A binder at this site on a carboxymethylenebutenolidase from Actinomycetes has to cope with a surface crowded with charge. An acid-rich helix lies beside a short loop and a strand that mixes acidic and basic side chains, and a partner must make up for the water it strips from these groups. The binder here is a nanobody of 125 residues. All structures and effects on binding come from computer models of the complex, and none is measured.

Target sequence: MTAVQGTDVDIRTEDGTADAYLAHPGDGQARPAVLFYMDAFGLRPQLRSMADRLAAAGYTVLVPNVFYRHGRAPVVELPEFIDAAARPGLFARLGPLIGELTPEVSMRDAGAFLRWLAECPVAADGPVAVTGYCMGARLALFTAGTYPARVAAAAGFHGGRLATETPDSPHLVAGHVTAELYFGHADQDPSLPPEQIARLEDALTAAGVRHRCEVYTGAPHGYTQADTAEYHEEAAERHWAALLDLLKRTF

Starting nanobody: QVQLVESGGGSVQAGGSLRLSCAASGTLSDFYAVGWFRQAPGKEREGVAALRKLTGKTYYADSVKGRFTVSLDNAKNTVYLQMNSLKPEDTALYYCAALEFGGGPILNPENYDYWGQGTQVTVSA

The predicted pose of the binder on its target:
Amino acid sequence: MTAVQGTDVDIRTEDGTADAYLAHPGDGQARPAVLFYMDAFGLRPQLRSMADRLAAAGYTVLVPNVFYRHGRAPVVELPEFIDAAARPGLFARLGPLIGELTPEVSMRDAGAFLRWLAECPVAADGPVAVTGYCMGARLALFTAGTYPARVAAAAGFHGGRLATETPDSPHLVAGHVTAELYFGHADQDPSLPPEQIARLEDALTAAGVRHRCEVYTGAPHGYTQADTAEYHEEAAERHWAALLDLLKRTF
Amino acid sequence: QVQLVESGGGSVQAGGSLRLSCAASGTLSDFYAVGWFRQAPGKEREGVAALRKLTGKTYYADSVKGRFTVSLDNAKNTVYLQMNSLKPEDTALYYCAALEFGGGPILNPENYDYWGQGTQVTVSA
């Protein structure tokens, strides 16, 4: 088993400098790359641990702070454990930051993240995989559609608003996607009702995109995040199996 | 590992009904779709009906629409094809199949990953 090396890096973007976490096997060998999109709580020890788990499986993982316009991570103060009582106050502060990540803004950043990986000595040549959590699932789908030559696979977990009726909905990029897609949806998630799940499925099918979407029964929104009250261990392990299987099929 | 076993085939007169069953030796929750296909002597295998696991949406070939119904019983891990108003041209070997991933036409047999051995349906004039 190869030890994991984790490093903080800075990524120049058109709008500034994004801090990020880079995890990879410590043997220095170039490995297939994964762009890891954060949830709304941002880059923190939980996400570093998740990136390390992927790196231990043989991947180079980049976790950018997508809120970098508002400072280095953490961009809001977070308790060590995020319980249900803390959530309303945190989302009141994070909501405006999430709202600023329009498709145009976030995909400008994605281009910089992908270019950084293409130049990274420990990242293998060729397209990358993308994984994303909560708002990161939207970003993963957008990235796969905006940069199809650079993305071989994308996965989203407990994503919300993936197939809205608004023109900025991520499902509308399906016609540009060449990547294989996987979605592990939360169960009974108000942000992703059954009609959106069906609309996403229909869009991916109509576009000829190789995909599978599943609903993780009993798993709430945020089920992968062990530092929150929403953690669901069985669903989190299911997500790991699905993600690693996708990566194995891809690389 | 998934194995699919069809049953319920047989001979009926035109206008009759049959119900086919497909028992799976695994979980169907891991599949994008399950479907029924048929092959008449001297013809290519063709799609008959399919069901998307996630949404429950069903699909039918034009030749069977309104006469056949596909359904899934998750508790019994079994897929059914109810065939009503049978015609002699429905005579074929019927197969159950499972599709792991979406992205192609759901009634195209070339897209399906796991296949049963088939059950014969014969409809006499």

Residues are numbered sequentially along each chain, without an antibody numbering scheme. In the starting model, CDR2 faces the target's helix: binder R52 forms salt bridges with E201 and D202 and a hydrogen bond to T205, T55 rests on A198, and L54 lies between the helix (I197, E201) and the strand (C213 to V215). In CDR1, Y32 hydrogen-bonds to target T205 and leans on H211, while D30 makes a backbone hydrogen bond to R212 but sits near the like-charged E214. In CDR3, F101 lies against target R210, H211, R212 and R249, and G102 pairs backbone to backbone with H211. Each mutant is built on the running best and compared with it, beginning with this design.

With I106V, predicted affinity for the target increases. Neither isoleucine nor valine at this CDR3 position makes lasting contact with the target, so the contacts do not explain the gain. The smaller side chain may change how the loop settles. I106V is carried forward.

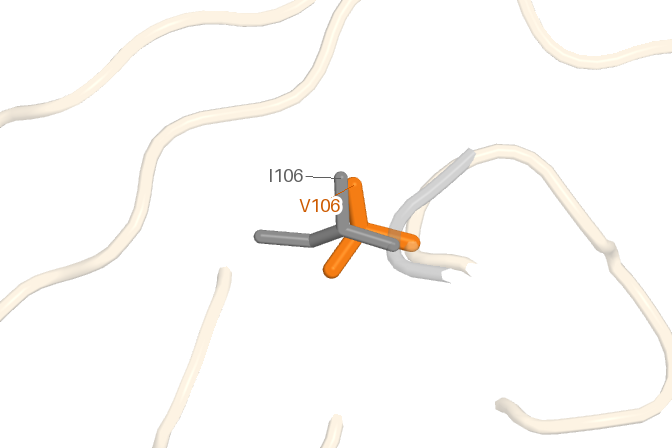
I106V, with no target residue near enough to draw; close-ups show the old side chain in gray, the new one in orange and any target residues in blue. Here and below, any dashes link polar atoms that lie close in one sampled model; the text counts only contacts that most of the models share.

Predicted binding with G103R and N111G worsens sharply. Binder G103 only grazes the target from G208 to H211, and N111, also in CDR3, has no stable contact. The mutant yields no reliable model of the complex, so its new contacts are unknown. An arginine beside target R210 is a plausible source of trouble, though this pair cannot separate the two mutations.

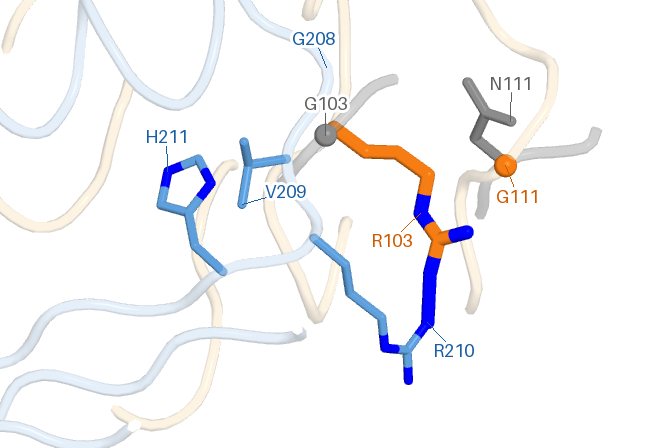
G103R and N111G, with target G208, V209, R210 and H211.

If F101L were made, binding would probably be compromised. The binder's phenylalanine lies against target R210, R212 and R249, whereas leucine gives these up and rests on E180. Binder E100 also ends up near the like-charged target D245. A flat aromatic ring can stack against arginine side chains in a way that leucine cannot, which may account for the loss.

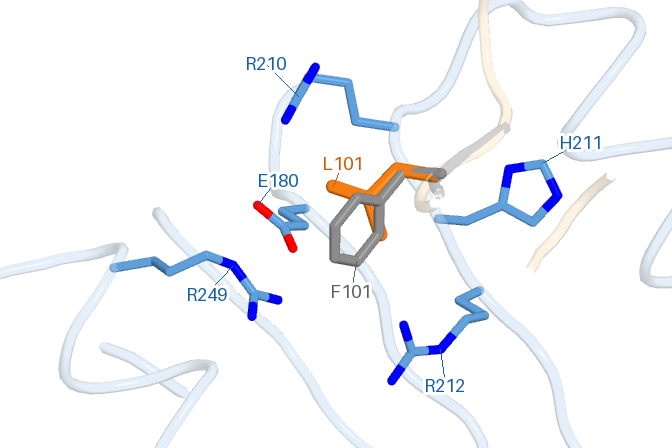
F101L, with target E180, R210, H211, R212 and R249.

Introduce S29W, R52K, E100Q and F101E, and the models show no real shift in binding. Binder E101 forms a salt bridge with target R210 and touches H211, but also approaches the acidic E180. Q100 exchanges a salt bridge with target R212 for a backbone hydrogen bond. K52 keeps the hydrogen bond to T205 and pairs with E201, where R52 in the running best pairs with D202. W29 loses the serine's faint contact with E214, while Y32 and L54 add contacts. Gains and losses may cancel, and the running best stays.

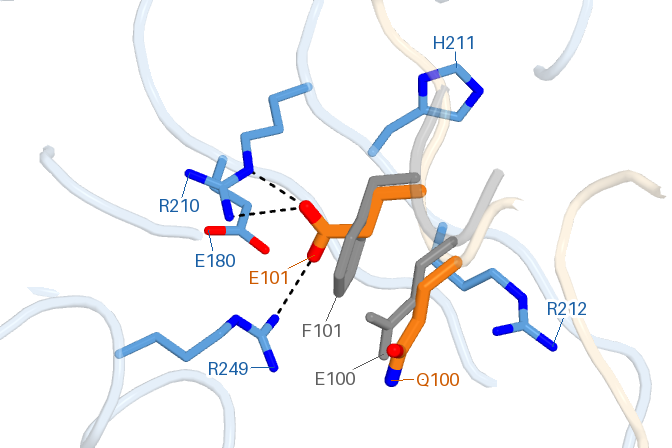
F101E and E100Q, with target E180, R210, H211, R212 and R249.

The combination of S29Y, D30W, T55Y and F101E probably impairs binding severely, and no convincing bound arrangement emerges. In the running best, S29 brushes target E214, D30 bonds to R212 through the backbone, T55 sits against A198 and E201, and F101 meets the arginines. F101E appears in the previous mutant without such a collapse, so suspicion falls on the added aromatic bulk, although no single mutation can be blamed.

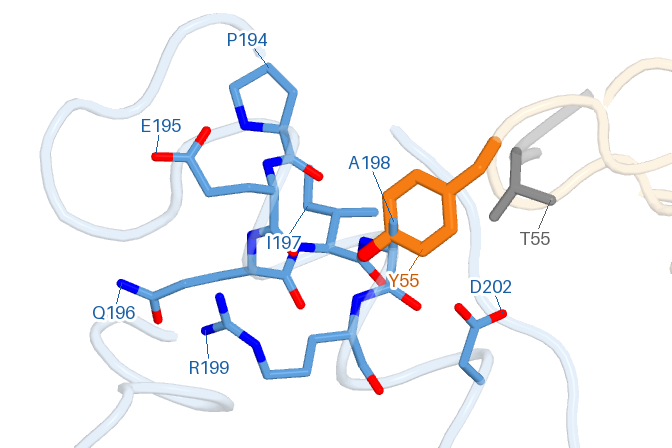
T55Y, laid onto the earlier design's pose, with target P194 to R199 and D202.

G103R alone in the binder: likely a far poorer binder than the running best. The glycine's light contact with target G208 to H211 gives way to a complex that cannot be modelled with confidence. In this background the arginine is enough to cause the loss without N111G, perhaps through its size or its charge near target R210.

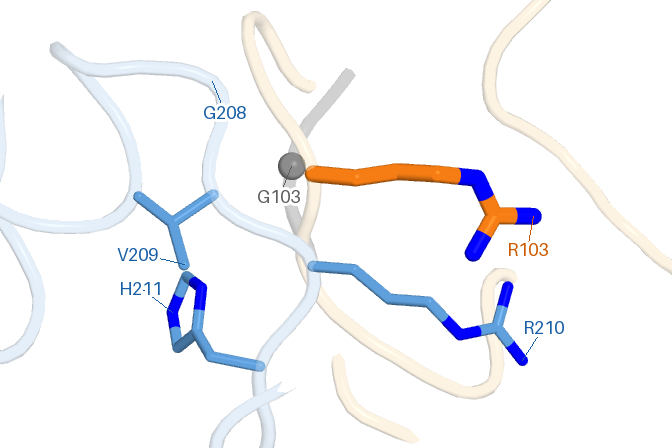
G103R, with target G208, V209, R210 and H211.

In the event of G102K, affinity will probably fall steeply. Binder G102 makes the backbone hydrogen bond with target H211, and the lysine mutant has no dependable docked position. Such pairing brings the main chains close, and glycine may supply the room or the backbone angles it needs. Lysine would also add positive charge near target R210.

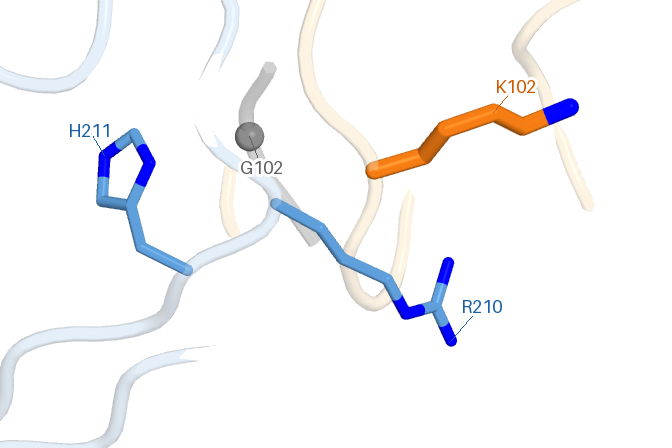
G102K, laid onto the earlier design's pose, with target R210 and H211.

Modelled binding with K53T and G103R worsens greatly, again with no trustworthy complex. Binder K53, in CDR2, has no regular partner on the target, while G103 skims the target's loop. G103R is similarly damaging alone, so this mutant says only that K53T does not rescue it.

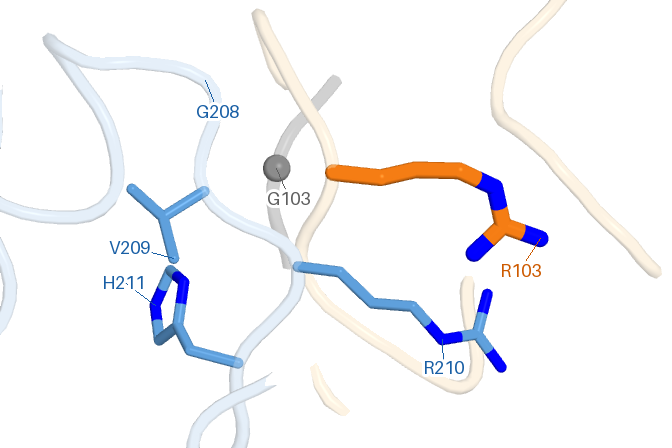
G103R, shown beside target residues G208 to H211.

If L99R, F101W, V106I and E110G were made, binding would probably be badly compromised. Of these CDR3 positions, only F101 holds steady contact with the target, at R210, R212 and R249, and the mutant cannot be placed reliably. Tryptophan may be too large there, but the set also undoes the favorable I106V and shifts the loop's charge toward positive, so the cause remains open.

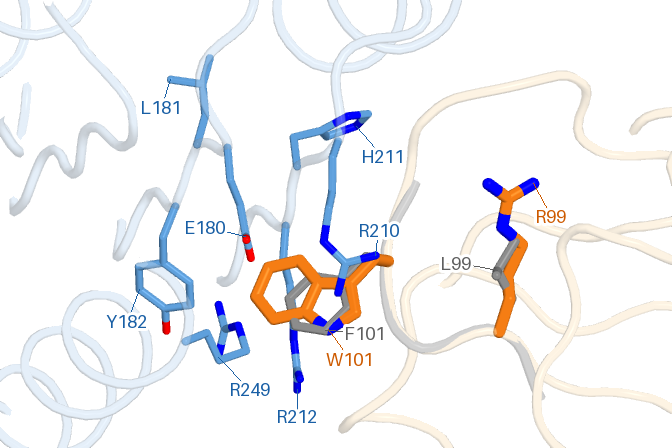
F101W and L99R, with target E180, L181, Y182, R210, H211, R212 and R249.

Introduce R52L with G103R, and the result is a predicted improvement in binding. Binder L52 only brushes target E201 and T205, giving up the arginine's salt bridge with D202 and hydrogen bond to T205. Binder K57 now pairs with D202, and L54 gains contact with E214. R103 lies against target R210 despite their like charges, and E100 loses its salt bridge with R212.

Since G103R alone is so damaging, R52L makes the difference in this pair, although it is not tested by itself. One inference is that the shorter, neutral side chain lets the nanobody settle slightly differently and accommodate R103. Both mutations are carried forward.

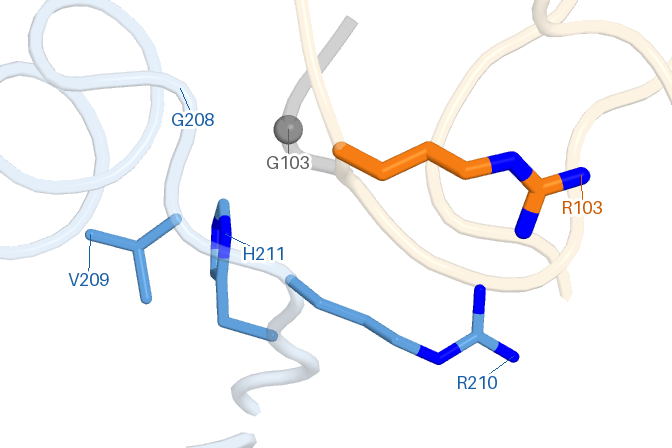
G103R, next to target G208, V209, R210 and H211.

The pair N108G and N111G probably makes no difference to binding. These CDR3 positions have no persistent target contact as either asparagine or glycine, which fits the outcome. The running best is unchanged.

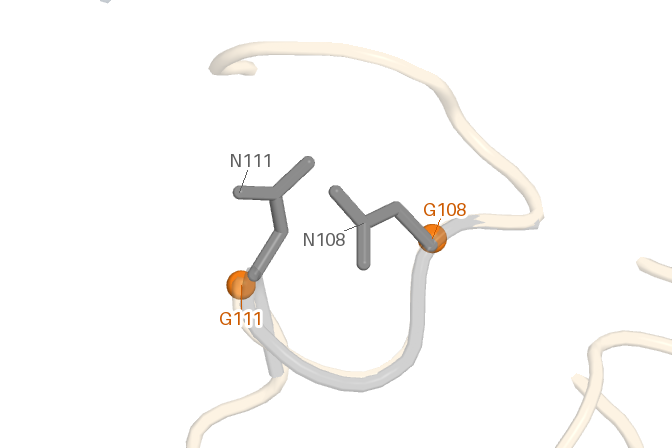
N108G and N111G, with no target residue close enough to draw.

E100W in the binder: likely a poorer binder than the running best. The glutamate only grazes target R212, and the tryptophan mutant makes a backbone hydrogen bond to it. Elsewhere, binder Y32 moves its hydrogen bond from T205 to E201 and gains contact with R212 and C213, while T55 leaves E201 and R103 no longer rests on R210. The large ring may shift the interface at a cost that the new contacts do not repay.

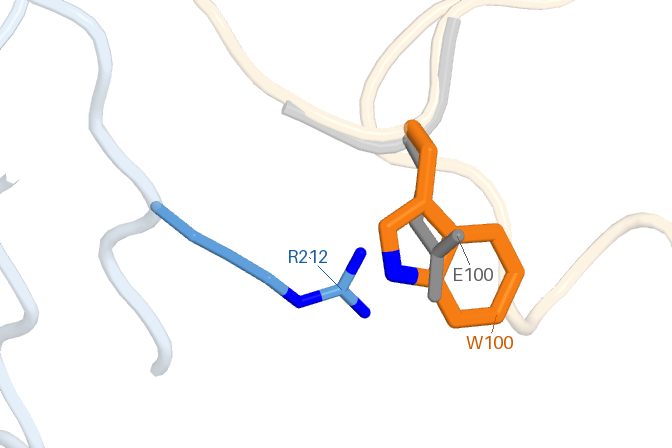
E100W, with target R212.

With K53T, R103G, N108G and N111G together, affinity will probably increase. Restoring glycine at binder position 103 removes the like-charge encounter with target R210 and brings a backbone-to-backbone hydrogen bond with V209. T53 lightly touches target R212, where K53 has no steady contact, and G108 and G111 remain without target partners. The asparagine replacements are neutral as a pair, which points toward R103G or K53T without isolating either. All four are carried forward.

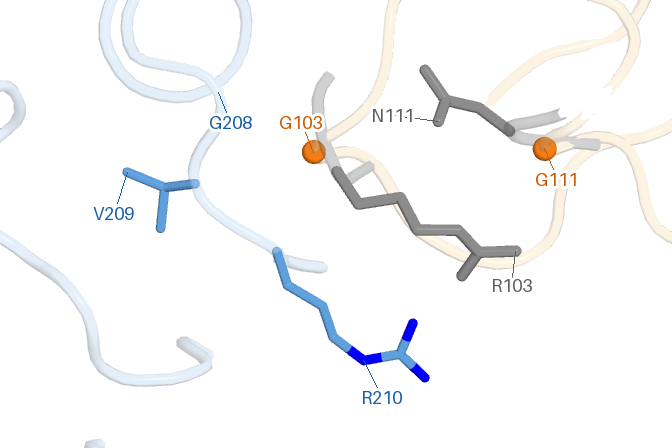
R103G and N111G, with target G208, V209 and R210.

Predicted binding with L54R worsens drastically, leaving no credible model of the complex. Binder L54 nestles against target I197, E201, C213 and E214. The nearby glutamates might seem to invite an arginine, but the leucine probably fills a snug, partly nonpolar space that a long charged side chain fits poorly.

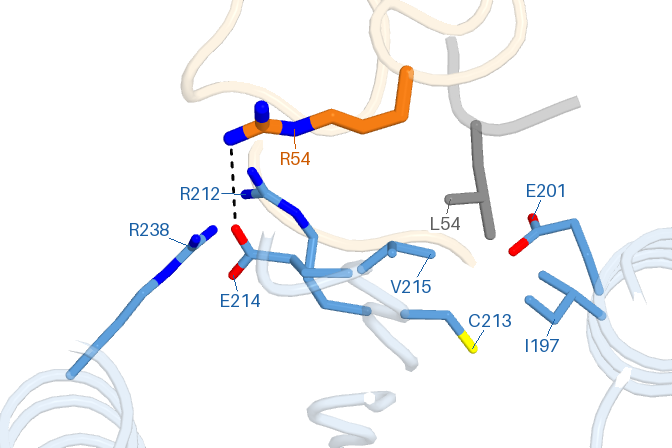
L54R, with target I197, E201, R212, C213, E214, V215 and R238.

The best design overall carries R52L, K53T, I106V, N108G and N111G. It is predicted to bind far better than the starting nanobody, and its interface is modelled with confidence.

Final nanobody: QVQLVESGGGSVQAGGSLRLSCAASGTLSDFYAVGWFRQAPGKEREGVAALLTLTGKTYYADSVKGRFTVSLDNAKNTVYLQMNSLKPEDTALYYCAALEFGGGPVLGPEGYDYWGQGTQVTVSA

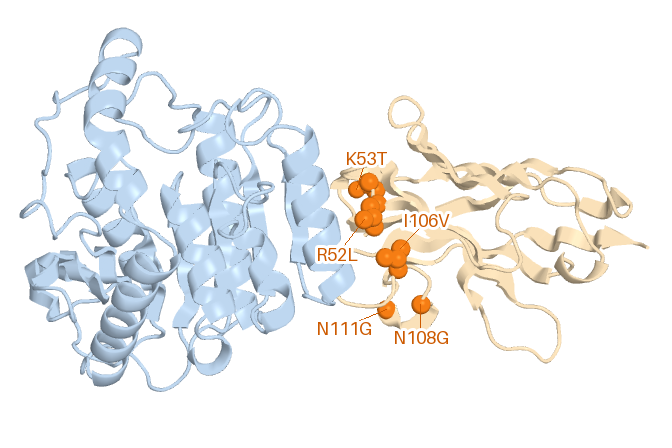
The final complex, with the target in pale blue, the binder in pale orange and side chains that differ from the start as orange spheres.

For this target, the predictions favor close packing and backbone pairing. Binder position 54 suits a hydrophobic leucine between target I197 and C213, and position 101 suits phenylalanine against R210, R212 and R249. Glycines at 102 and 103 pair with the backbone of target H211 and V209, while S29 and D30 add backbone hydrogen bonds to R212. Along the target's helix, the favored arrangement has binder Y32 hydrogen-bonded to T205, L52 and T55 against E201, and K57 supplying the salt bridge to D202. Valine is preferred to isoleucine at 106, despite having no steady target contact.

The predictions argue against arginine at 54, lysine at 102, leucine at 101, tryptophan at 100 and several bulky aromatics added at once. Arginine at 103 is tolerated only alongside L52, and the best model has glycine there.